The target is a GNAT family acetyltransferase from Erysipelothrix, or possibly one domain of it.

Target sequence: MITYKQNVDLELNDVLKLYNDAGWYAYTNNPEKLMRAIKNSMITLTAWNGNQLVGLIRAVGDQETILYIQDLLILSDRQRQGIGKTLLLTLLSLYPDVRQTVLITDNNPKLIAFYKSVPMKFIEDAQGKCFVKYRKEI

Starting binder: MIRVKIYKNLGYLLLVKVPDGDDEKEIAIWINEDGEFDAIIVPNGKEKIYFLVEDEEDKELARKIVAEVLKKIAEGYEDEEIEIKVN

A model of the two together, with the target as the first chain:
């Protein structure tokens, strides 16, 4: 049975397993910064199989006008069980009055189809543009 | 009576409270602009959430709730909160 928790303290090894499973090595190569980023997030929702961390979504924002969804990760052997959709829909349901909820994802058809399956759209369909500045390292 | 709070945002979000004995079952239902929906049960609070795909009774309840709410919206109901009865 999968259980879900809000804003629990996370152990480094659980986080590293999840992020490494996703191939996010730039993050896990700097584990202290990653753990500080998670701790400083406005909200983190986690999915658990017993004591095993199997999924995580985290967001930053002001709780009133803006949410930025930074991470949504599910262990690869736990995908296709609705965990990612549950985490995302739960996050959106907790902040129904926030005007702007935003994320950036890879140009990957599977990820695009996933995000189109929830009440989100491309910024261009809302007549907007997005500007980014990337640093190569985390 | 089932209580529903309605948010209009890229379709609708319904925050639904269903009587369950002396307690309440909480359901969040997202309806897209095409009328398709996904539903999540939140048993006894925010820390324990299941996607409804697995429980046929909850899927059928969600379908009935969506049908009744969309009917009221089509009839011009504009309140943010409604009470409904499903059969």

All structures and outcomes here reflect how a prediction model saw the interface, and none was measured at the bench.

## Round 1: F51S

The F51S swap left the prediction essentially level. Phe51, in the binder's fifth strand, had only grazed the target's Thr86, and serine only grazed Tyr4. Binder Trp30 and Tyr50 gained hydrogen bonds, with no net benefit. The ring seemed dispensable, and the starting design remained the running best.

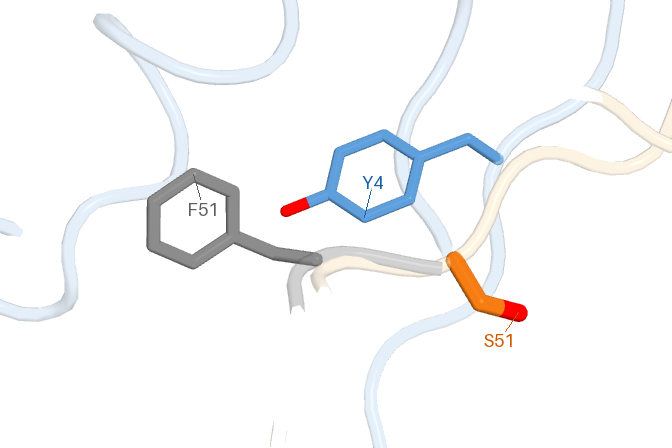
F51S near target Tyr4, with the old binder laid onto the new pose, the old side chain gray, the new one orange and target residues blue. Throughout, dashed lines are the polar contacts of just the one model drawn; the text follows the consensus of the predictions, so the two can differ.

## Round 2: L13P

With L13P, the binder was far less likely to bind, by the model. Leu13, in the second strand, had rested against the target's Pro96, whereas the variant could not be placed reliably. Proline removes leucine's branched side chain and a backbone NH used in strand pairing, and either loss could have mattered. The swap was dropped.

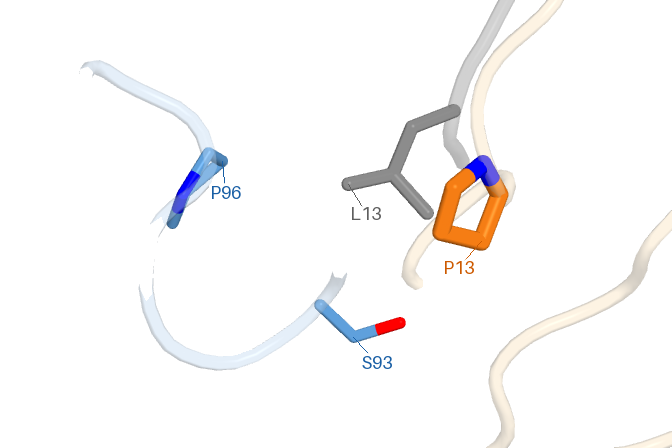
L13P near target Ser93 and Pro96, with the variant laid onto the earlier design's pose.

## Round 3: I40V

I40V came out about even in the prediction. In the binder's fourth strand, Ile40 had leaned on the target's Leu89, while the shorter valine just brushed Thr86, Leu89, Thr90 and Ser93. Both are hydrophobic and suit a strand, which may explain the tolerance. Ile40 stayed.

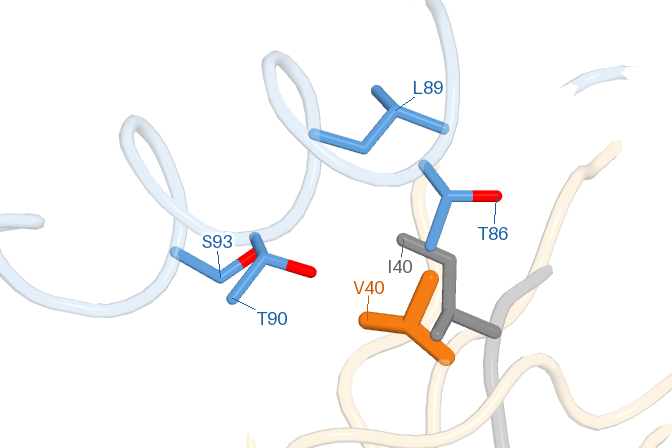
I40V with target Thr86, Leu89, Thr90 and Ser93.

## Round 4: Y7D

The predicted effect of Y7D was negative. Tyr7, in the binder's first strand, had lain against the target's Pro96, and with aspartate the model found no convincing placement. Aromatic rings stack well on proline. A short carboxylate offers no such surface and might also be repelled by the target's Asp97. Tyrosine was retained.

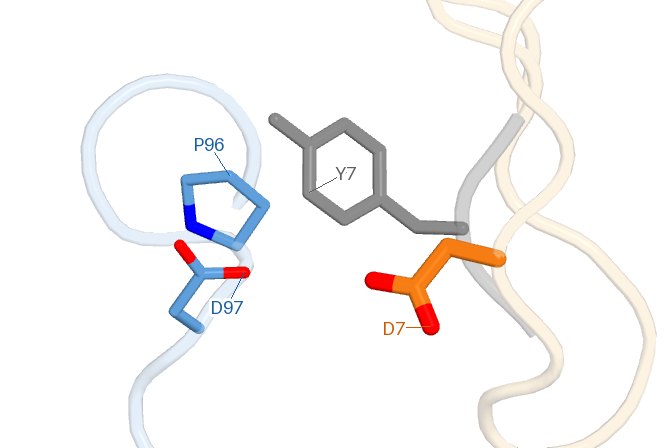
Y7D with target Pro96 and Asp97.

## Round 5: I49T

The modelled interface improved greatly with I49T. Ile49, in the binder's fifth strand, had skimmed the target's Tyr4, whereas threonine settled against Thr3. Binder Leu13 and Trp30 now pressed against Ser93, and Trp30 traded its hydrogen bond to Ser93 for one to the Leu89 backbone.

Threonine keeps the branching that strands favor but is smaller and more polar, so it may have let the binder sit closer to the target's strand. This design became the running best.

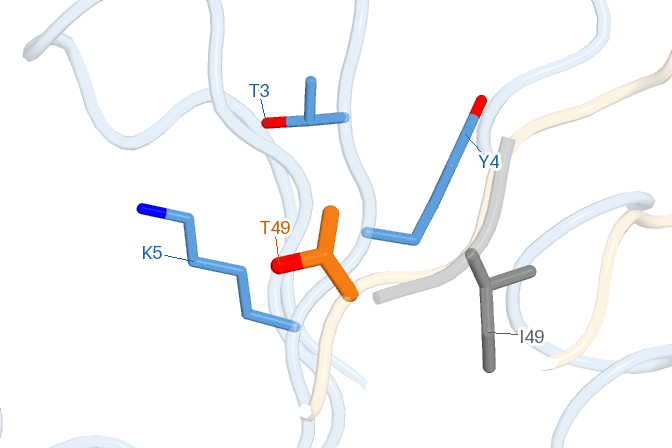
I49T near target Thr3, Tyr4 and Lys5, with the old binder laid onto the new pose.

## Round 6: L13S

L13S fell far behind the running best in the prediction. Binder Leu13 had been in contact with the target's Ser93, but the serine variant had no dependable docking position. Serine keeps the backbone NH, so this loss pointed to a need for leucine's hydrophobic bulk. The swap was discarded.

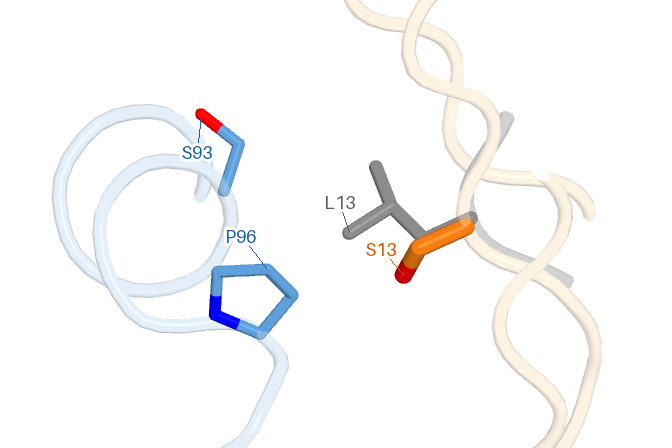
L13S with target Ser93 and Pro96.

## Round 7: W30G

After W30G, the modelled interface deteriorated sharply. Trp30, in the binder's third strand, had covered the target's Leu89, Leu92, Ser93 and Pro119 and hydrogen-bonded to the Leu89 backbone. Glycine made only glancing contact with Leu89 and Val118.

Binder Leu13 moved from Ser93 to Pro96 and Leu15 reached both, while Asp38 lost its contact with Leu89 and Leu52 with Thr86. The indole, a broad nonpolar surface with a hydrogen bond donor, apparently anchored this patch. It was kept.

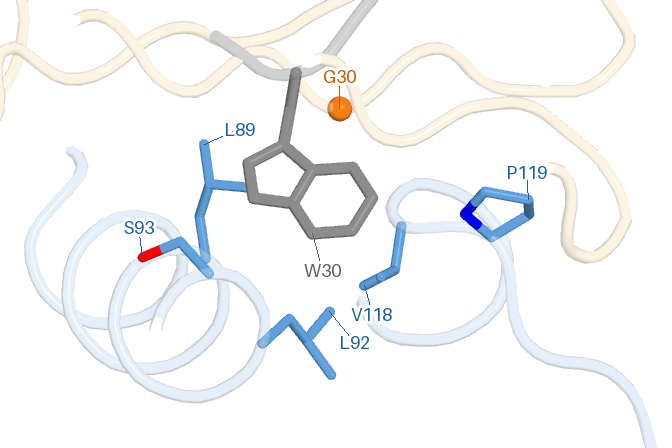
W30G with target Leu89, Leu92, Ser93, Val118 and Pro119.

## Round 8: I27W

I27W came out ahead in the prediction. Neither isoleucine nor tryptophan at this third-strand position touched the target consistently, and binder Thr49 lost its contact with Thr3. The contacts did not explain the gain, although an effect on the binder's own fold was possible. Trp27 joined Thr49 in the running best.

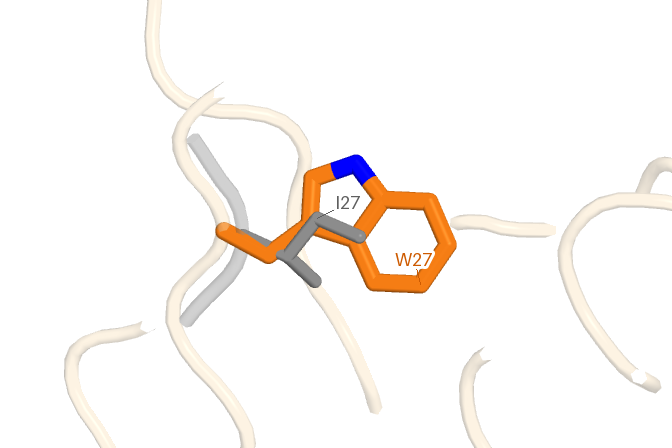
I27W, with no target residue close enough to be drawn.

## Round 9: K48E

By the model, K48E made the binder much less likely to bind. Lys48, in the loop before the fifth strand, had formed a backbone-to-backbone hydrogen bond with the target's Gln6 and also nestled against it. Glutamate kept only the hydrogen bond. Losing lysine's long aliphatic stem or reversing the charge may have been responsible, and the swap was set aside.

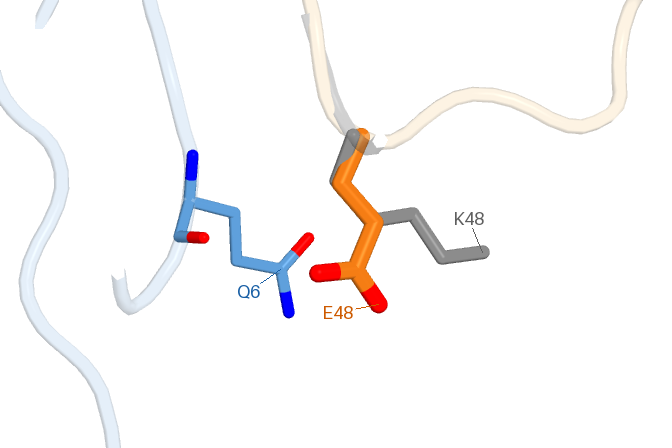
K48E with target Gln6.

## Round 10: L52F

L52F had a strongly negative predicted effect. Leucine and phenylalanine at this position in the binder's fifth strand both met the target's Thr86, so the contacts gave no clear cause. The larger, stiffer ring may have fitted the space poorly. Leu52 stayed.

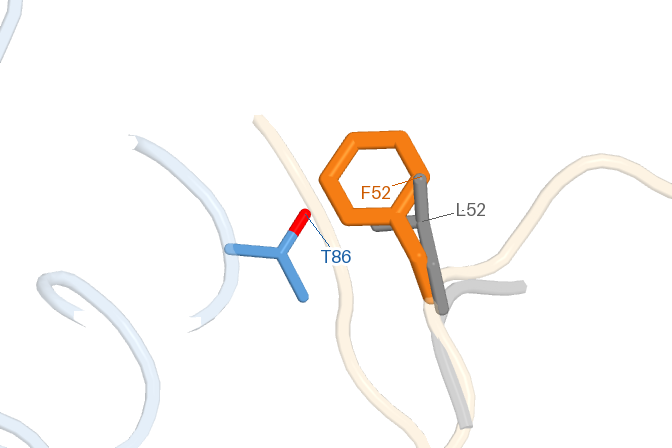
L52F with target Thr86.

## Round 11: T49W

The T49W variant finished well behind in the prediction, by a large margin. Binder Thr49 had by now been resting on the target's Lys5, and tryptophan spanned both Thr3 and Lys5. Binder Trp30 gained a hydrogen bond to Ser93, but Leu52 came away from Thr86. With threonine outperforming both isoleucine and tryptophan, this site seemed to prefer a small, polar side chain. Thr49 was retained.

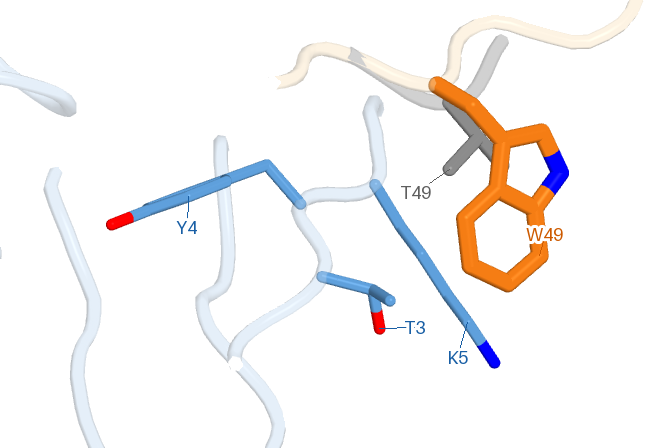
T49W with target Thr3, Tyr4 and Lys5.

## Round 12: F51Y

F51Y made no real difference to the modelled interface. In the running best, binder Phe51 lay against the target's Met1 and Thr3, and tyrosine did the same. Its hydroxyl brought no evident benefit, consistent with the earlier tolerance of serine here. Phenylalanine stayed.

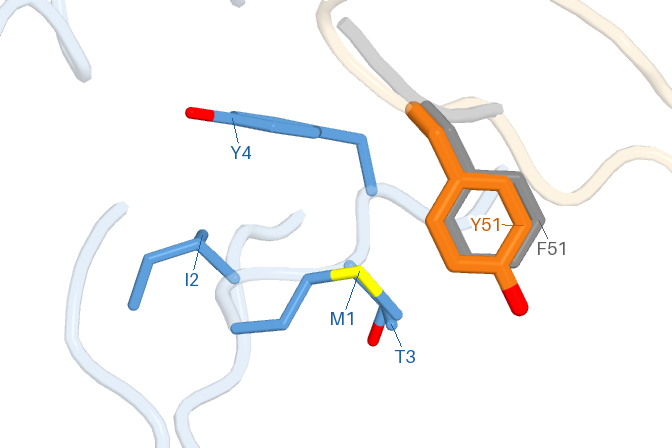
F51Y with target Met1, Ile2, Thr3 and Tyr4.

## Round 13: L13H

The modelled interface deteriorated badly with L13H. Histidine still reached the target's Ser93, as binder Leu13 had, so touching that residue was not enough. A flat, polar imidazole was probably a poor substitute for a branched hydrocarbon, either at the interface or within the binder. The swap was not kept.

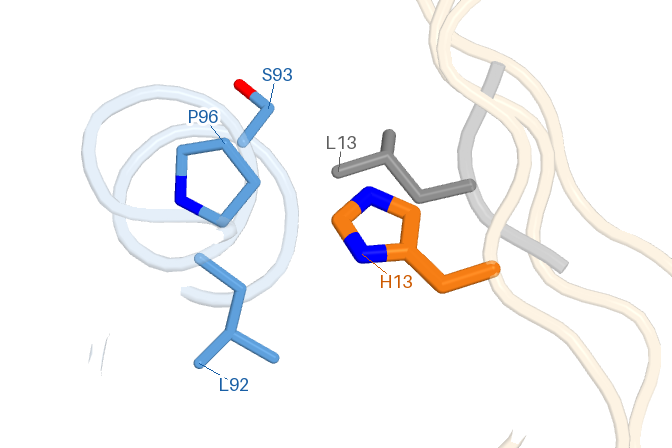
L13H with target Leu92, Ser93 and Pro96.

## Round 14: L13A

L13A left the binder far less likely to bind, according to the model. In place of Leu13's contact with the target's Ser93, there was no trustworthy arrangement of the two chains. Alanine is nonpolar but tiny. Together with proline, serine and histidine, it suggested that both leucine's size and its hydrophobicity mattered. Leu13 stayed.

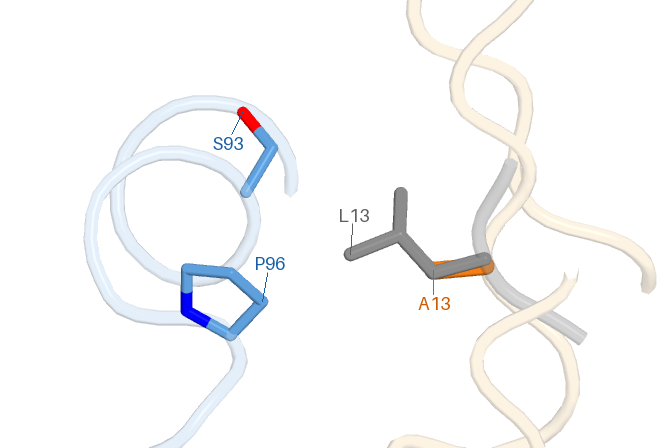
L13A with target Ser93 and Pro96.

## Round 15: Y50E

Y50E came out behind in the prediction. Tyr50, in the binder's fifth strand, had paired backbone to backbone with the target's Tyr4, hydrogen-bonded to Gln6, and fitted against Tyr4, Thr90 and Leu94. Glutamate held no lasting contact, and the binder moved on the target.

Binder Lys48 lost its hold on Gln6 and Leu13 left Ser93. New hydrogen bonds from Tyr7 to Asp97 and from Trp30 to Ser93 did not compensate. The ring, lodged between the target's strand and helix, had probably helped keep the backbones aligned. It was retained.

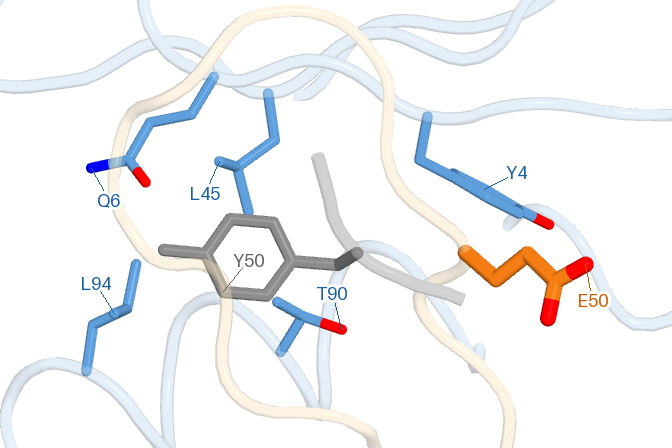
Y50E with target Tyr4, Gln6, Leu45, Thr90 and Leu94.

## Round 16: P43K

The predicted effect of P43K was positive. Neither residue at this position in the binder's fourth strand made stable contact with the target. Nearby, however, binder Glu47 formed a salt bridge with Lys5 and Thr49 regained Thr3, while Leu10 lost Lys121 and Lys48 no longer nestled against Gln6. Removing proline may have freed the following loop to adjust. Lys43 was carried into the running best.

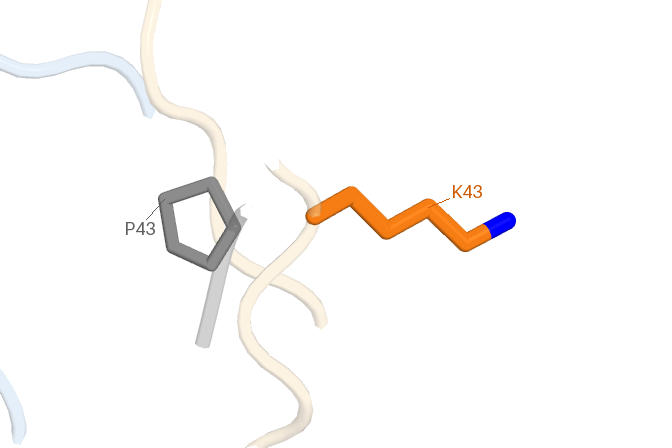
P43K, with no target residue close enough to be drawn.

## Round 17: D34E

With D34E, the binder was about as likely to bind as before, by the model. This loop position had no persistent target contact with either residue, and the swap preserved the charge. The running best was unchanged.

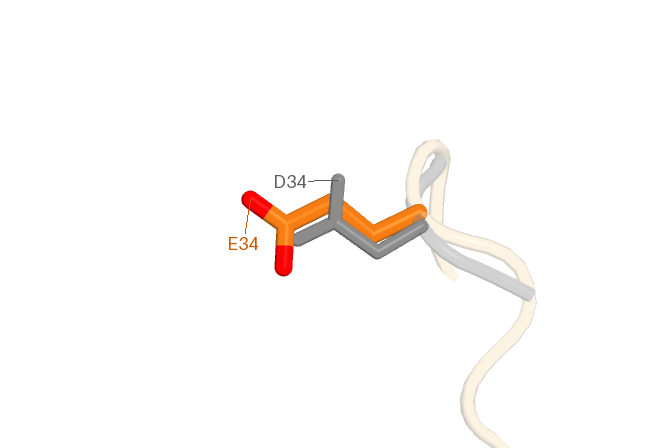
D34E, with no target residue close enough to be drawn.

## What the predictions favor

The best design overall carried I49T, I27W and P43K. It came out far ahead of the start in the prediction, with a confidently modelled interface.

Final binder: MIRVKIYKNLGYLLLVKVPDGDDEKEWAIWINEDGEFDAIIVKNGKEKTYFLVEDEEDKELARKIVAEVLKKIAEGYEDEEIEIKVN

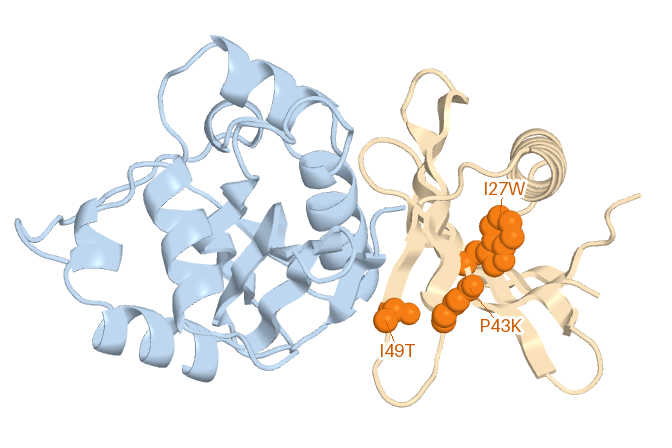
The whole final complex, with the target pale blue, the binder pale orange and the side chains that differ from the start as orange spheres.

Around the target's helix from Lys85 to Leu94, the predictions favor large hydrophobic side chains. Binder Trp30 covered Leu89, Leu92, Ser93 and Pro119, Leu13 met Ser93, and Tyr7 lay on Pro96 just beyond the helix. Binder Ile40, where valine was tolerated, touched Leu89 and Thr90. Binder Leu10 against Pro119 and Met120, and the Asp38 salt bridge to Lys85, added contacts that were never tested by a swap.

Along the target's N-terminal strand, the predictions favor backbone pairing, from binder Lys48 to Gln6 and from Tyr50 to Tyr4. They prefer an aromatic ring at position 50 and a small, polar threonine at 49, while 51 was permissive. Binder Glu47 supplied a charge partner for Lys5. Away from direct contact, Trp27 and Lys43 were also favored.

The changes to avoid in the binder, by these predictions, are stripping the side chain from Trp30, replacing Leu13 with something small or polar, placing an acidic residue at 7, 48 or 50, and putting a bulky ring at 49 or 52.